# Fitting a nanobody to a helix and strand of a thioredoxin-like protein

The surface this nanobody covered had two main parts: a helix bearing aromatic and charged side chains, and a neighbouring strand with backbone available for hydrogen bonding. Both belonged to a thioredoxin-like protein from Pseudomonadota. All structures and outcomes here were computed predictions, judged at the interface rather than measured.

Target: MHRKLLPALVMAATAFSPALATAAELLMLEQPGCAWCARFNAEIAPAWPKTDEGRRAPLRRVDITMPWPEDLVDVRKERFTPTFVLMEDGKEVGRLIGYVGDEFFWFRIGELLSKLPADDS

Starting nanobody: DVQLVESGGGLVQAGGSLRLSCAASGFTFSSYVLYWGRQAPGKGREWVSGINPDGDRTAYASSVKGRFTISRDNAKNTLYLQMNNLKPEDTALYYCAKSEWILYVLQFYWGQGTQVTVSS

Co-folded model of the target and the binder:
């Protein structure tokens, strides 16, 4: 029944699993009533998914007043909001504490993203 | 020892220009993002400008954009801030800073500052 290994075709299906793809995401630690979080939501958040930065690291919101997500148990909590934590494959790469306006956010997020492996996606 | 030494401050009339310098030593200058910050009397420190290692990406506070220009000379280990069309609101102690990642958090090393005073 070795001809059934023409399911070597099935091995071709692994082509959908890029060997070098890394799962990155940008956590936004936020809370209700946070004025600087509201500034970020107005100035950056609408554009984020449309940028190379945002496609590289999709935004995930974490409300620090709610139960901490189980998949983030090893991520150091922060009471200052907003705080941005870059994650790669479930591990923290680095964080930016605070939001000081759109131009410095874009500048610093670029520095933070440079810590990820090279990626041309 | 990381050292950042600012110079070029002084008294200038509104509408005038100054060029600040920051001489750096104790680290590989060309490998680090650098910043200018300032602190006006009775206020907190604020960011003025930033520049990446290659010098091809910069950032400016909205209050100075179009008037101030950050630059770096990696061969001379020197950071610059060209300040044009100065206003009394620009009066502050101006600092350069180097960033570094320590335990996943971006940290900053600051110089001692140079005073800029803009008279009306």
């Amino acid at each position: 029944m070795h001809r059934k290994l023409l399911p070597a075709l099935v091995m071709a299906a692994t082509a959908f699993s890029p060997a070098l793809a890394t799962a990155a995401e940008l956590l936004m630690l936020e809370q209700p009533g946070c004025a600087w979080c509201a500034r970020f939501n107005a100035e950056i958040a609408p554009a984020w998914p449309k940028t190379d930065e945002g496609r590289r690291a999709p935004l995930r919101r974490v409300d620090i007043t709610m139960p901490w997500p189980e998949d983030l148990v090893d991520v150091r909590k922060e009471r200052f909001t907003p705080t941005f934590v870059l994650m790669e494959d479930g591990k923290e790469v680095g964080r930016l504490i605070g939001y000081v306006g759109d131009e410095f956010f874009w500048f610093r997020i670029g520095e933070l993203l440079s810590k990820l492996p090279a990626d041309d996606s | 020892d990381v050292q950042l030494v600012e110079s070029g401050g002084g008294l200038v009339q509104a509408g005038g220009s100054l060029r600040l310098s920051c001489a750096a030593s104790g680290f590989t200058f060309s490998s680090y993002v650098l910043y200018w910050g300032r602190q006006a009397p009775g206020k907190g420190r604020e960011w003025v400008s930033g520049i990446n290692p290659d010098g091809d990406r910069t950032a400016y506070a909205s209050s100075v954009k179009g008037r101030f220009t950050i630059s770096r000379d990696n061969a001379k280990n020197t950071l610059y801030l060209q300040m044009n069309n100065l206003k009394p609101e620009d009066t502050a102690l101006y600092y350069c800073a180097k960033s570094e990642w320590i335990l996943y958090v971006l940290q900053f090393y600051w110089g001692q500052g140079t005073q800029v005073t803009v008279s009306s």

Numbering runs sequentially along each chain, not by an antibody scheme. Each candidate made one change to the parent, the best nanobody up to that point.

## Along the helix

The first candidate was W101->D, in the nanobody's CDR3 loop. The tryptophan had rested against target G94, E111, L112 and K115, and hydrogen-bonded to E111. The change was predicted to be tolerated, without an advantage, so the parent stayed. Aspartate made no lasting contact, but the pose shifted, and new contacts with target V100 and E111 may have compensated.

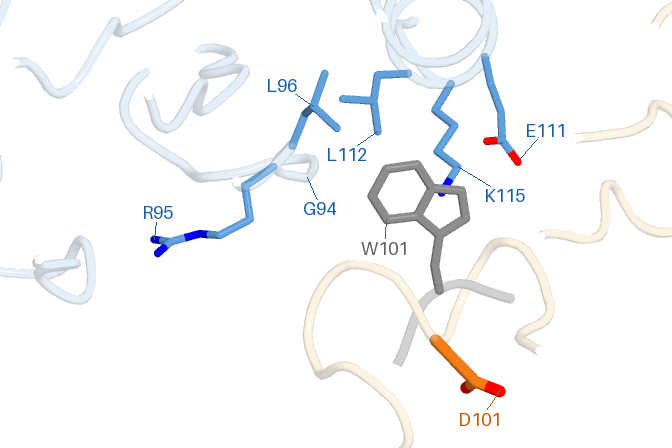
W101->D near target G94, E111, L112 and K115, with the old side chain gray, the new one orange and target residues blue. Throughout, dashed lines are the polar contacts of just the one model drawn; the discussion ignores those that don't recur across predictions.

In CDR1, V33->T replaced a valine lying against target F107 and E111. This candidate outperformed the parent in silico and took its place. Threonine kept the F107 contact and hydrogen-bonded to E111, while binder R57 also engaged F107. A valine-like shape with a hydroxyl probably suited this spot between a ring and a carboxylate.

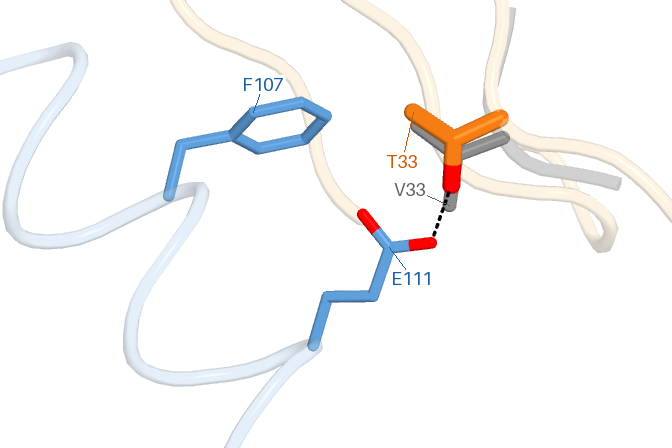
V33->T beside target F107 and E111.

L106->D put an acid where a CDR3 leucine had touched target L96 and R108. Binding was predicted to be weaker. Aspartate formed a salt bridge with R108, but gave up L96 and sat near the negative charge of target E111. The lost hydrophobic packing, perhaps with some repulsion, seemed to outweigh the bridge.

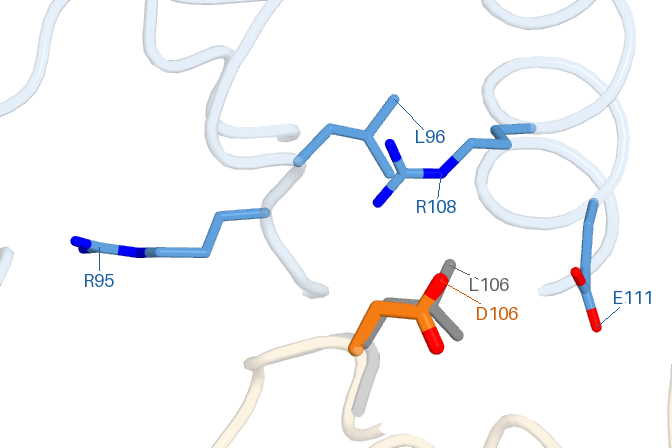
L106->D among target L96, R108 and E111.

Y35->P removed a CDR1 tyrosine that met target F104 and F107 and hydrogen-bonded to R108. The candidate was predicted to bind far worse, and the complex could not be modelled reliably. Proline lacks the aromatic ring and hydroxyl, and may also have distorted the nanobody's backbone.

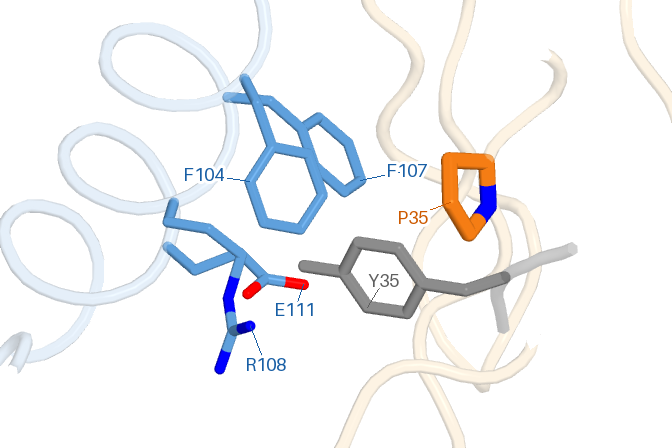
Y35->P with target F104, F107 and R108.

## CDR3 at the strand

V105->T changed a valine that leaned on target R95 and I97. The candidate was predicted to bind more tightly and became the parent. Threonine kept both contacts, while the backbones of binder L103 and L106 gained hydrogen bonds to target R76 and R95, respectively. It plausibly preserved the branched shape while better suiting the polar surroundings.

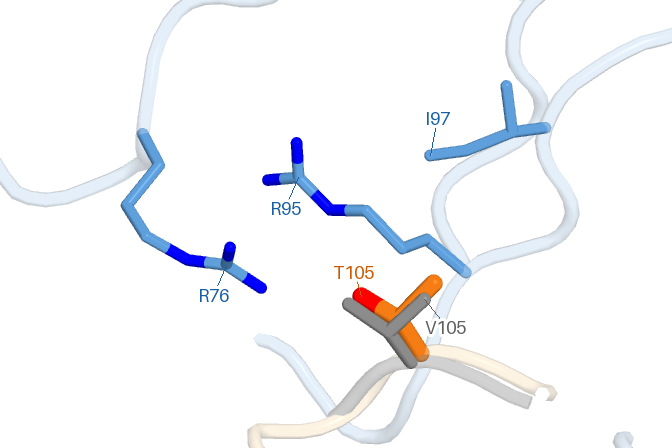
V105->T near target R76, R95 and I97.

Next door, Y104->K replaced a tyrosine that touched target E92 and V93 and paired backbone to backbone with R95. This change was predicted to be advantageous and was carried forward. Lysine retained those interactions and added a hydrogen bond to the E92 backbone. Its positive charge may also have suited that acidic neighbour.

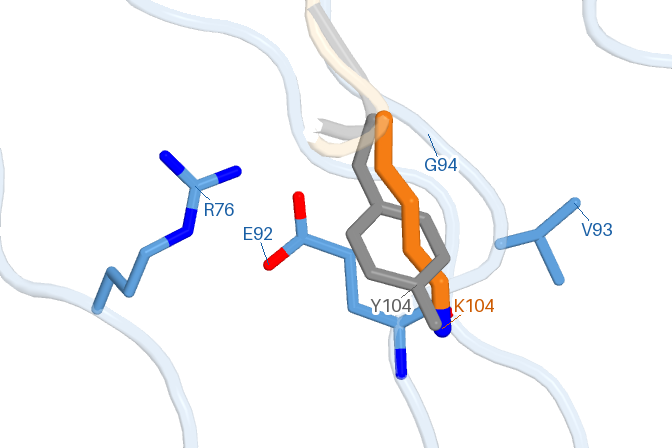
Y104->K alongside target E92, V93 and G94.

## CDR2 at the start of the helix

A59->W enlarged an alanine nestled against target E103, F104 and F107. It underperformed the parent by a wide margin in silico. Tryptophan touched the same residues, but binder W47 lost contact with target V100 and R108, and binder Y60 lost its backbone hydrogen bond to E103. The bulk probably pushed the neighbouring framework away.

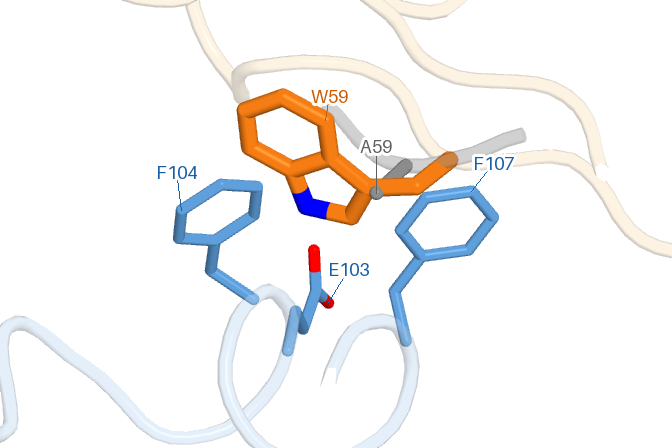
A59->W against target E103, F104 and F107.

## CDR3 between strand and helix

T105->S trimmed a methyl group from the threonine, which in this parent contacted target R95 and I97 and hydrogen-bonded to R76. Predicted binding weakened. Serine held on to R95 alone, suggesting that a hydroxyl was not enough and that the branch helped seat the side chain.

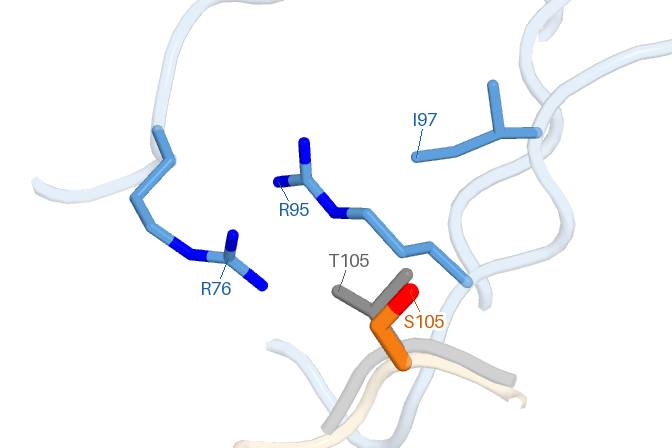
T105->S near target R76, R95 and I97.

L106->E placed a longer acid at the leucine touching target L96 and R108. The change was predicted to be damaging. Glutamate kept the L96 contact and the backbone bond to target R95, and formed a salt bridge with R108. However, binder Y35 and W47 both lost R108, so the new charge may have drawn that arginine from its existing partners.

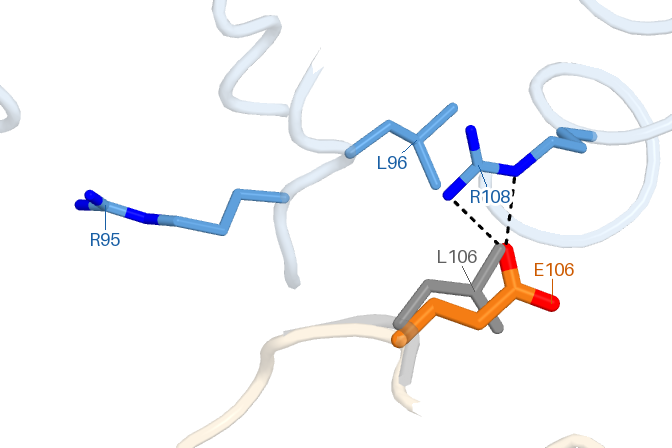
L106->E with target R95, L96 and R108.

K104->Q took the charge from the lysine lying along target E92 and V93. This candidate was predicted to bind worse. Glutamine preserved the hydrogen bonds to the backbone of target E92 and R95, but no longer packed against E92 or V93. Lysine's reach and charge therefore seemed to matter beyond hydrogen bonding.

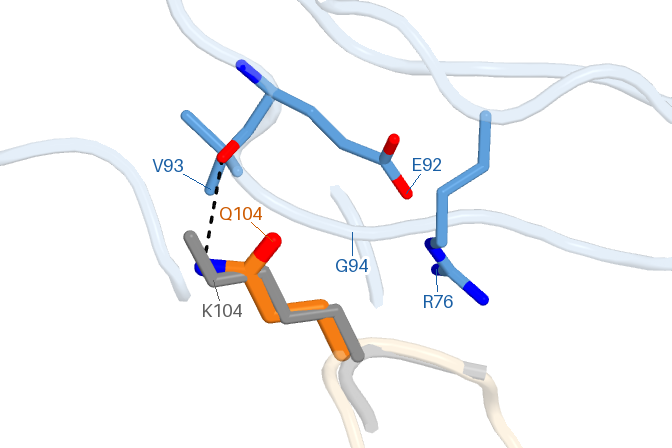
K104->Q alongside target E92, V93 and G94.

W101->Y set a smaller aromatic where tryptophan now contacted target L96, E111, L112 and K115. The candidate performed about as well as the parent in silico and was not adopted. Tyrosine kept only L112 and K115, which suggested that tryptophan's hydrogen bond to E111 was dispensable.

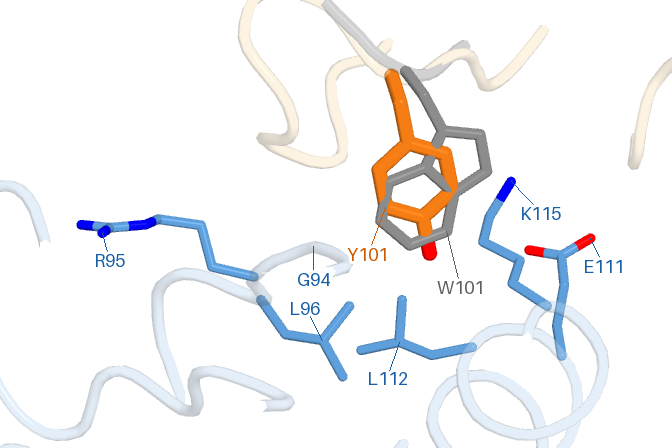
W101->Y near target L96, E111, L112 and K115.

L103->Q changed a residue whose only contact was a backbone hydrogen bond to target R76. It was predicted to be tolerated, with no gain, and leucine stayed. Glutamine made the same bond, as might be expected when the side chain takes no part.

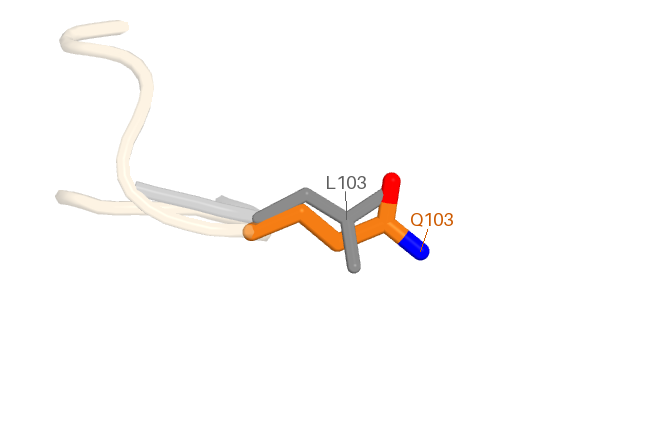
L103->Q, with no target residue near enough to draw.

S99->Y introduced a large ring at a serine that only grazed target E111. The change was predicted to be severely damaging, and no dependable pose emerged. There may have been too little room for tyrosine: a residue with few contacts does not necessarily have empty space around it.

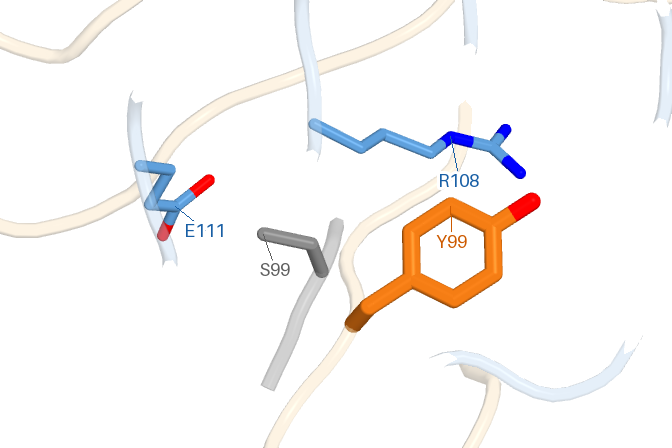
S99->Y overlaid on the parent's pose, near target R108 and E111.

W101->L offered a nonaromatic replacement for the tryptophan spanning target L96, E111, L112 and K115. It underperformed in silico. Leucine reached only K115, and binder Y35 and W47 lost interactions with target R108. Because aspartate had been tolerated here without steady contacts, albeit in an earlier parent, lost packing alone did not explain the result.

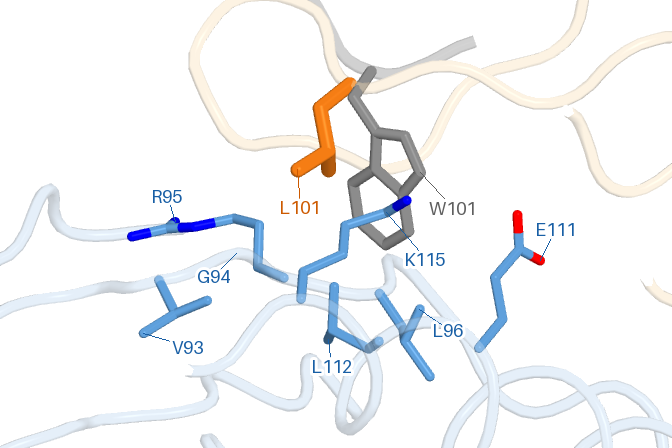
W101->L near target L96, E111, L112 and K115.

## CDR2 at the middle of the helix

R57->G stripped away an arginine that lay against target F107 and hydrogen-bonded to its backbone. The candidate was predicted to bind far more weakly. Glycine scarcely reached F107, and binder Y35 lost its hold on target R108. The arginine had probably helped brace the nanobody on the helix, though glycine may also have loosened the loop.

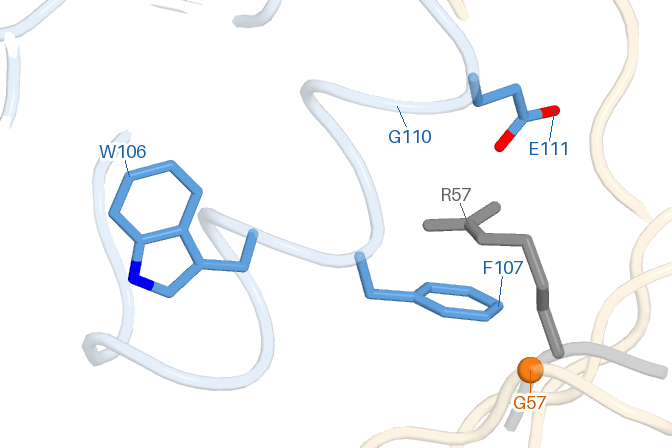
R57->G beside target W106, F107 and G110.

## The whole interface

The best design carried V33->T/Y104->K/V105->T and was predicted to bind far better than the starting nanobody, with a confidently modelled interface.

Its sequence: DVQLVESGGGLVQAGGSLRLSCAASGFTFSSYTLYWGRQAPGKGREWVSGINPDGDRTAYASSVKGRFTISRDNAKNTLYLQMNNLKPEDTALYYCAKSEWILKTLQFYWGQGTQVTVSS

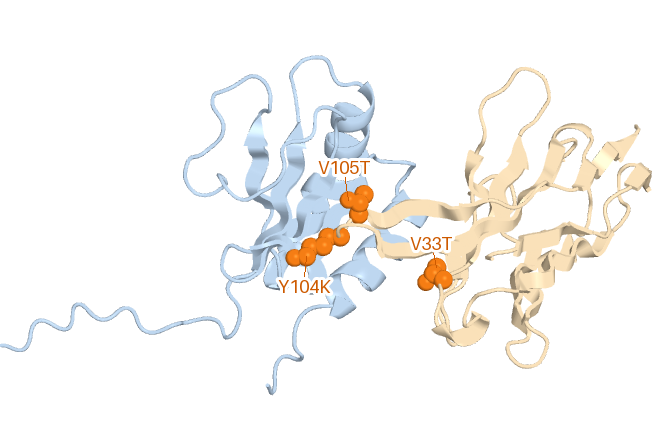
The final complex, with the target pale blue, the binder pale orange and side chains that differ from the start as orange spheres.

On the helix, the predictions favored side chains that combined packing with hydrogen bonding. Binder Y35 and R57 appeared central to holding the patch around target F104, F107 and R108, with binder W47 alongside, while threonine at 33 supplied a partner for target E111.

Along the strand, they favored CDR3 backbone pairing with target R95, supported by a long, positive lysine at binder position 104, a branched, polar threonine at 105 and a hydrophobic leucine at 106. Binder position 103 accepted glutamine, and 101 accepted aspartate or tyrosine, though not leucine.

The changes to avoid, by these predictions, were large rings at the binder's small A59 and S99, proline at 35, glycine at 57, and either acid at 106, even when it formed a salt bridge with target R108.